# Minibinder edits against a bacterial Rrf2 family regulator

The target is a bacterial transcriptional regulator of the Rrf2 family, and the binder is a helical minibinder of 92 residues. Every structure and every verdict on binding here is computed, not measured.

Target sequence: MLLSTKITYSVRSLAYIANYVSGQRPIPLSEIAEVEGISLHYLEQLFNKLRRGGIVNSVRGPKGGFLLARPATAISIDDIIQVLGIEVFSNLAEGDGTEAPSDRSCIHGTGRMWVEFRDYIRTYLGHRTLQEIIDDCHQKAGDAAVSSGSHVA

Starting design: GALETLAQMREALRRVFDPADFAELNALVQEAERQVERAQRLPGNDDAENAADRAFVRLVKRIVRLTGENPGVTASDIKDLQVLIAAFVFSN

Predicted starting complex, target first:
């Protein structure tokens, strides 16, 4: 889905930046678009959010592009989700919050279940780092075949 | 993918809620389906994708509210809905 697409494309693009050059040179979005098969326009929209959220820094000029703002070990999947503005989980506590429940409403227990769900998801994703995703990709490529050795280049 | 998850969500909502509440929720599912289909036809279109995301957020907000207003909704029902919300966000 589109939420999943925003997350997936962001993680793939950020992993390319971290993996390809170990964060040493700025990576232009046109290069990511070509390699990952993601439209340049879509990447521009994602990276505007990622830059404003402090996940990446932009570098201007003909050799410009994007760098990670911090090491891949310091970027969690939750960090990425938050800067993409995905609101599905942030509003789970009490629905829209302003309308009183009817006298038929459940006791506080249902609201608690939604808050606990949000907190569980945020905690789990807060412990999953971009570096773990990169490492997992390298392990699977090494396990499956020896034919492609250029992920790091 | 996203449409399959929305179909699964519709069936879970039908099971959990009475017909009047389900009719309201199904209208939101159908709107989310329309917006997902539009976004799939317009890949990379930010407006189409944002519309699909907003449609899903509206659906989720209403689900959360109705579970709090309906004494017949069980903890097991809520857990089933939570799994499908997570699937929509992460598994497409």
């Amino acid at each position: 889905m589109l939420l999943s697409t925003k997350i997936t494309y962001s993680v793939r693009s950020l992993a390319y930046i971290a993996n390809y050059v170990s964060g040493q040179r700025p990576i232009p979005l046109s290069e990511i678009a070509e390699v990952e098969g993601i439209s340049l326009h879509y990447l521009e929209q994602l990276f505007n959010k990622l830059r404003r959220g402090g996940i990446v820094n932009s570098v201007r000029g003909p050799k410009g592009g994007f760098l990670l703002a911090r090491p891949a070990t310091a970027i969690s999947i939750d960090d990425i989700i938050q800067v993409l503005g995905i609101e599905v989980f942030s509003n789970l506590a009490e629905g829209d919050g302003t309308e009183a429940p009817s006298d038929r409403s459940c006791i506080h227990g249902t609201g608690r279940m939604w808050v606990e769900f949000r907190d569980y998801i945020r905690t789990y994703l807060g412990h999953r780092t971009l570096q773990e995703i990169i490492d997992d990709c390298h392990q699977k490529a090494g396990d499956a075949a020896v034919s492609s050795g250029s992920h790091v280049a | 993918g996203a449409l399959e998850t929305l179909a699964q969500m519709r069936e879970a909502l039908r099971r959990v809620f009475d017909p009047a509440d389900f009719a309201e929720l199904n209208a939101l599912v159908q709107e989310a389906e329309r917006q997902v289909e539009r976004a799939q036809r317009l890949p990379g279109n930010d407006d189409a994708e944002n519309a699909a995301d907003r449609a899903f957020v509206r659906l989720v907000k209403r689900i959360v509210r109705l579970t709090g207003e309906n004494p017949g909704v069980t903890a097991s029902d809520i857990k089933d809905l939570q799994v499908l919300i997570a699937a929509f966000v992460f598994s497409n």

The starting design sits on the target mainly through its third and fourth helices. Helix 3 runs from the target's N-terminal residues and Tyr42 past Val88 to Trp114. Helix 4 lies against the target's Met113, Trp114 and Phe117, then reaches Phe89. Each step edits the current lead, initially this design, and is compared with it.

## Helix 4 beside the target's Met113

Step 1 combines K79M and Q82Y. The binder's Lys79 rests on the target's Met113, while its Gln82 hydrogen-bonds to the Met113 backbone and packs against Trp114 and Phe117. The pair is likely a large setback. The variant has no reliable modelled pose, so its contacts cannot be read. Tyrosine may be too bulky for the glutamine's place, but either edit could be responsible.

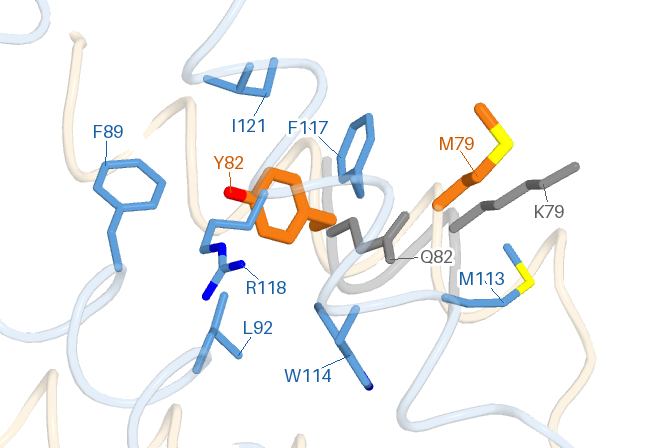
Q82Y and K79M near the target's Met113, Trp114 and Phe117, with old side chains in gray, new ones in orange and target residues in blue. Each close-up shows one of several predicted models, with close polar atoms joined by dashes; the text follows the consensus of the predictions, so the two can differ.

Step 2 tries K79W alone, replacing the lysine that lies on the target's Met113. Against the current lead, the predicted advantage goes to the lead. Trp79 only grazes Met113, the salt bridge from binder Arg65 to target Glu99 disappears, and binder Phe90 leaves target Ile7. A rigid ring probably follows this surface less well than a flexible chain.

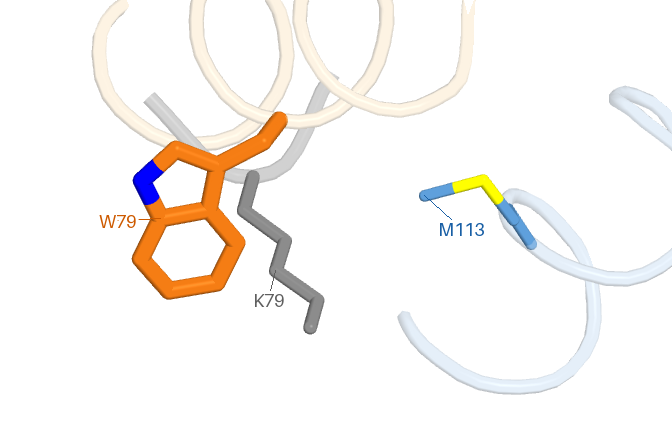
K79W beside the target's Met113.

## Helix 3 along the target's surface

Step 3 is V57S, at a binder valine that packs against the target's Val88. This gives a binder likely on par with the current lead. Ser57 hydrogen-bonds to the Val88 backbone, and its own backbone bonds to the target's Asn91. These polar contacts may just repay the lost nonpolar packing.

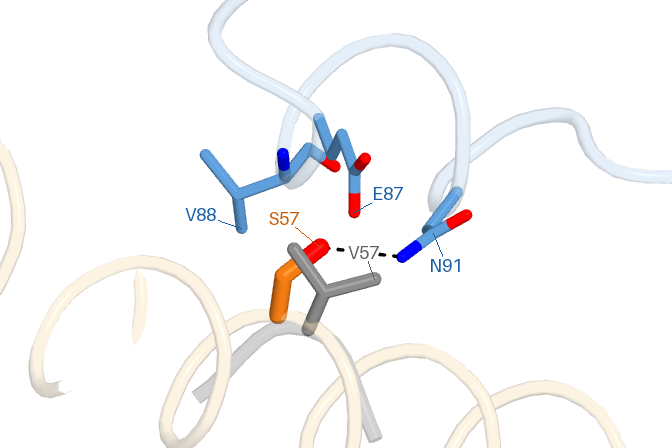
V57S with the target's Glu87, Val88 and Asn91.

Step 4 pairs G68A with E69Q. The binder's Gly68 skims the target's Thr110, and its Glu69 skims Pro101, Ser102 and Arg104. Once these edits are introduced, predicted binding is neither tighter nor weaker. Ala68 brushes His108 and Thr110, Gln69 finds no lasting partner, and binder Leu81 gains contact with target Trp114. Both edited positions seem too peripheral to matter much.

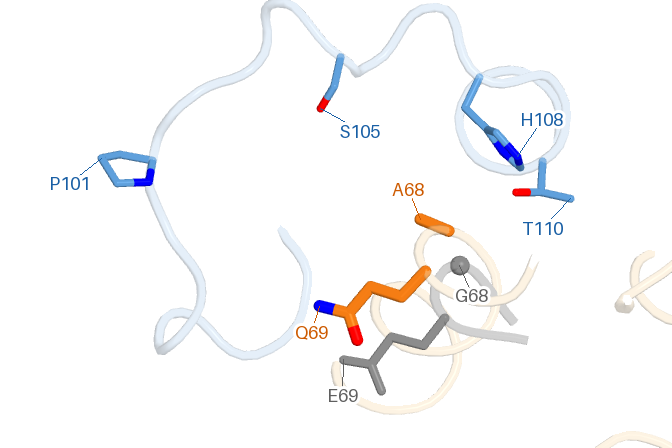
G68A and E69Q near the target's Pro101, Ser105, His108 and Thr110.

Step 5, D53E, lengthens a binder aspartate that packs on the target's Leu3 and forms a salt bridge with Lys6. The edit is likely a wash. Glu53 keeps both interactions and adds a hydrogen bond to the target's Glu87 backbone, while binder Val60 loses contact with Val88. Either acid can apparently satisfy the lysine.

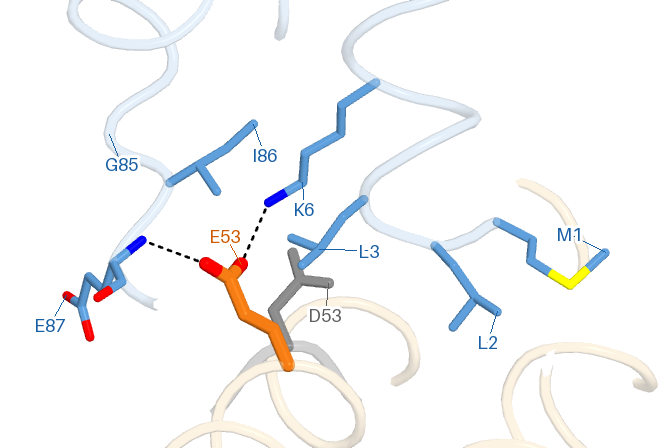
D53E among the target's Leu3, Lys6 and Glu87.

## Around the target's Trp114

Step 6 is V64F. The binder's Val64 nestles among the target's Leu92, Gly95 and Trp114. In predicted binding, the current lead has the advantage by a wide margin. No trustworthy pose emerges for the variant. A space that fits valine probably cannot take a phenyl ring without pushing the chains apart.

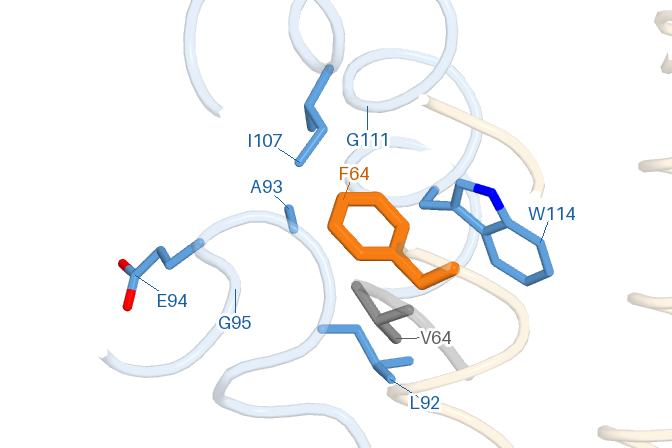
V64F with the target's Leu92, Gly95 and Trp114.

Step 7 makes I63L, at a binder isoleucine that leans on the target's Trp114. The variant likely binds about as well as the current lead. Leu63 keeps that contact, and binder Leu81 also meets the tryptophan. Size and hydrophobicity are conserved, and the branching appears to matter little.

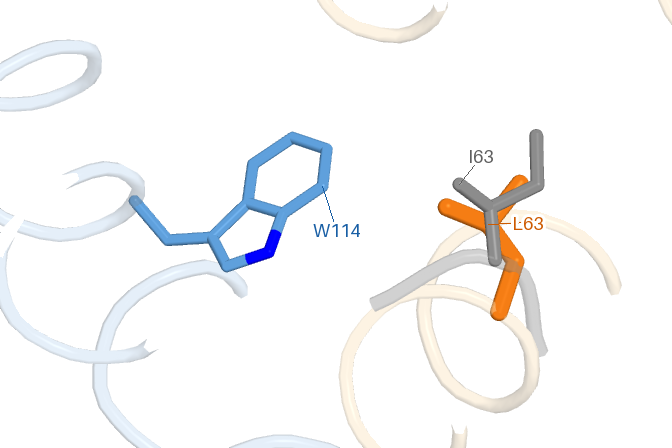
I63L against the target's Trp114.

Step 8 is I78F, where the binder's isoleucine contacts the target's Thr110, Met113 and Trp114. With this edit, the design becomes a weaker binder in the prediction. Phe78 touches the same residues, but binder Ala75 and Lys79 both come off Met113, and the Arg65 salt bridge to target Glu99 is lost. The larger ring may prop its neighbours away from the target.

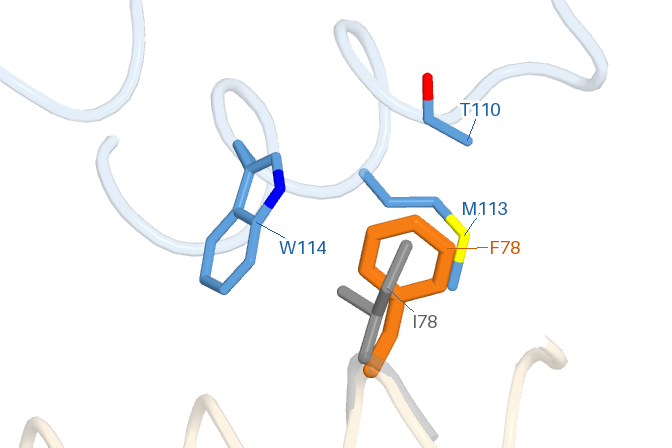
I78F with the target's Thr110, Met113 and Trp114.

## The target's Val88 and Phe89

Step 9 revisits V57S and G68A together, replacing the binder valine on the target's Val88 and the glycine that skims Thr110. The combination is likely a wash. Ser57 now lies against the target's Glu87 and hydrogen-bonds to Asn91, Ala68 stays at the fringe, and binder Phe90 loses target Ile7. The serine again seems to trade one modest interaction for another.

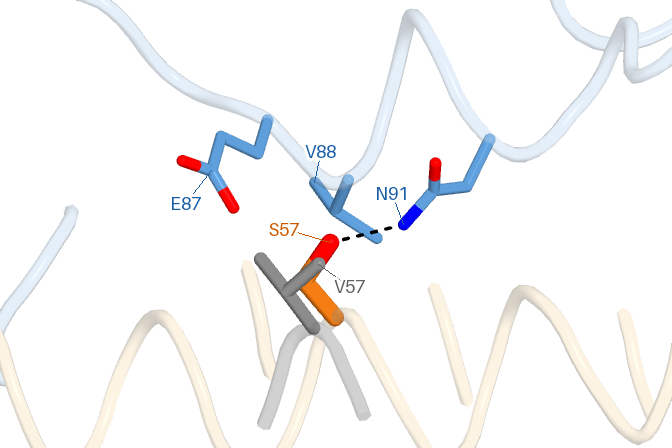
V57S beside the target's Glu87, Val88 and Asn91.

Step 10 combines F56Y and F90I. The binder's Phe56 sits on the target's Val88, and its Phe90 reaches a hydrophobic cluster of Ile7, Ile81, Phe89, Ile121 and Leu125. The predicted comparison favors the current lead. Tyr56 still meets Val88, but Ile90 leaves the cluster and merely brushes Ser4, and the Arg65 salt bridge is lost too. Isoleucine's shorter reach is a plausible cause, though neither edit is tested alone. The lead is still the starting design.

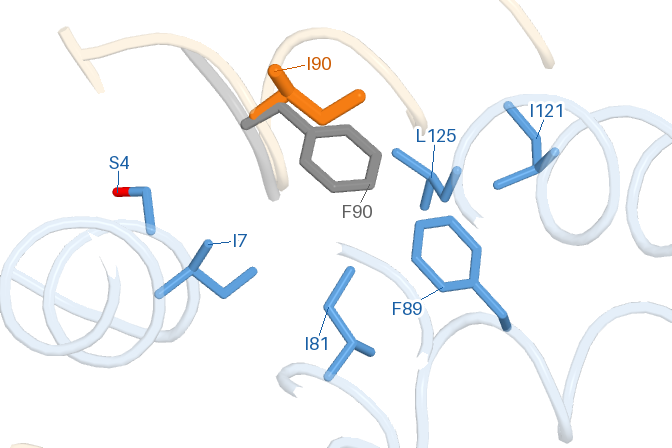
F90I with the target's Ile7, Ile81, Phe89, Ile121 and Leu125.

## The target's Tyr42 and N-terminus

Step 11 introduces G44Q and D46L. The binder's Gly44, in the loop before helix 3, has only glancing contact with the target's His41, Tyr42 and Gln45, while its Asp46 packs on Gln45. The variant is likely a far better binder than the current lead.

Gln44 packs against the target's Tyr9, Ile38 and Tyr42 and hydrogen-bonds to the Ser39 backbone. Binder Leu46 spreads over Lys6, Tyr42, Gln45, Lys49 and the target's own Leu46. Burying this patch, which includes the nonpolar stems of lysines, seems to outweigh losing the backbone bond from binder Val89 to target Ser4 and Phe90's contact with Ile7. The edits share the credit, and both carry forward in the new lead.

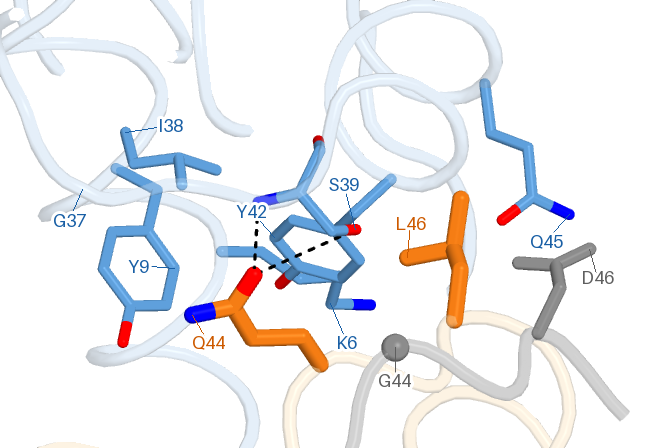
G44Q and D46L with the target's Lys6, Tyr9, Ile38, Ser39, Tyr42 and Gln45.

Step 12 is F88L. In the current lead, binder Phe88 makes a backbone-to-backbone hydrogen bond with the target's Met1. With leucine there, modelled binding is neither tighter nor weaker. The bond survives, as expected for one that needs no side chain. Contacts shift elsewhere, with binder Val36 gaining target Met1 and Ala52 losing Leu2, for example, but with no evident net effect. The edit is not kept.

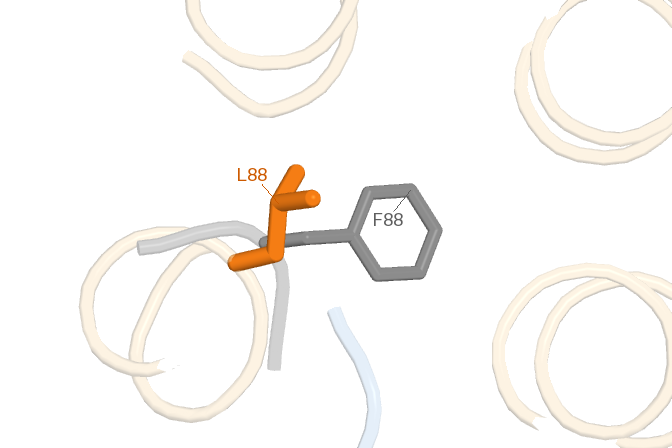
A close-up of F88L in the binder.

Step 13 pairs L46E with K79M. The binder's Leu46 covers the patch around the target's Lys6 and Tyr42, and its Lys79 rests on Met113. The pair is likely a large setback. Glu46 forms a salt bridge with the target's Lys49 and a hydrogen bond with Gln45, but gives up Lys6, Tyr42 and Leu46. Met79 still packs on Met113. This suggests that the patch prefers nonpolar cover to either acid tried, although K79M, also present in step 1, cannot be cleared of blame.

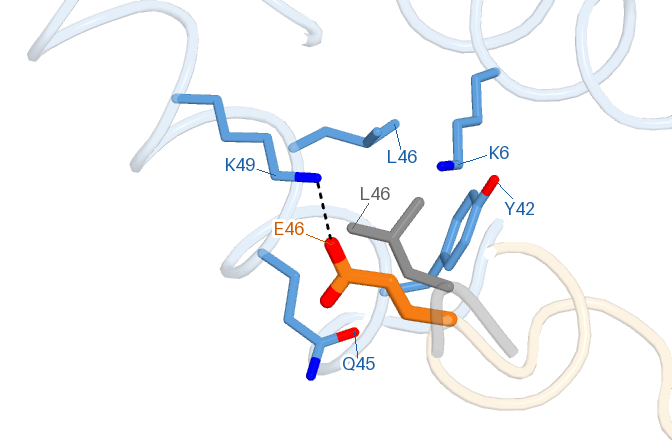
L46E with the target's Lys6, Tyr42, Gln45, Leu46 and Lys49.

## The target's Met113, Met1 and Leu2

Step 14 combines Q82N and S91N. The binder's Gln82 hydrogen-bonds to the target's Met113 backbone and packs on Trp114 and Phe117, while the backbone of its Ser91 bonds to Met1 and Ser4. Predicted binding strongly favors the current lead. Asn82 keeps the aromatic packing but loses the hydrogen bond, probably because it is a methylene shorter. Asn91 holds no stable contact, and binder Lys79 slips off Met113. A few contacts appear elsewhere without compensating, and the loss cannot be assigned to one edit.

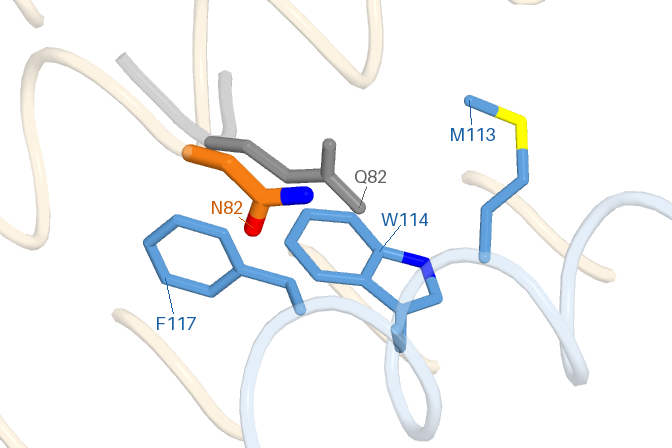
Q82N with the target's Met113, Trp114 and Phe117.

Step 15 is A52L, at a binder alanine on helix 3 that touches the target's Leu2. The variant is likely a better binder than the current lead. Leu52 packs against the same residue, presumably burying more of it than a methyl group can. Binder Gln44 adds a hydrogen bond to the target's Gly37 backbone and Glu49 meets Thr5, while binder Leu46 loses the target's Leu46. Those gains also appear in step 12 without benefit, which points to the leucine's own packing. The edit is kept.

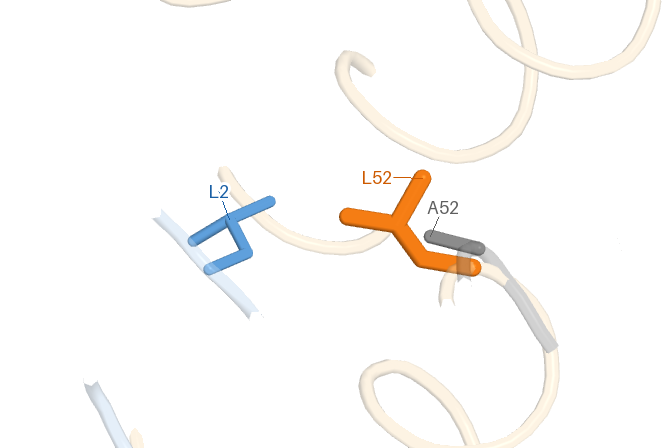
A52L against the target's Leu2.

## The whole interface

The best design carries G44Q, D46L and A52L. It has a confidently modelled interface and is predicted to bind far better than the starting design.

Final design: GALETLAQMREALRRVFDPADFAELNALVQEAERQVERAQRLPQNLDAENALDRAFVRLVKRIVRLTGENPGVTASDIKDLQVLIAAFVFSN

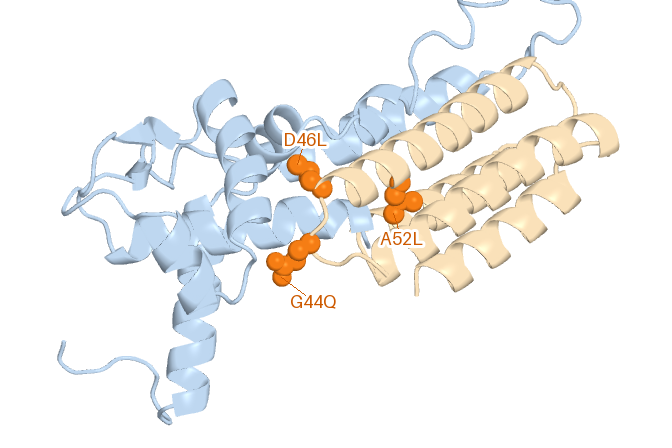
The final complex, with the target in pale blue, the binder in pale orange and the side chains that differ from the start as orange spheres.

The predictions favor fuller coverage of the target's N-terminus and Tyr42 patch. That means leucine at binder position 52 against Leu2, and glutamine at 44 together with leucine at 46, the former supplying hydrogen bonds to the target's backbone and the latter nonpolar cover. Either acid at binder position 53 serves the target's Lys6.

Around the target's Met113 and Trp114, the predictions favor compact aliphatic side chains at binder positions 63, 64 and 78. On the evidence of paired edits, they also favor keeping the binder's Gln82 for its hydrogen bond, Phe90 for its reach to the target's Phe89 and Leu125, and Ser91 beside Met1. Binder positions 57, 68, 69 and 88 tolerate the changes tried without predicted gain. The changes to avoid are aromatic rings at 64, 78 and 79 and, less certainly, an acid at 46 or a replacement for Gln82.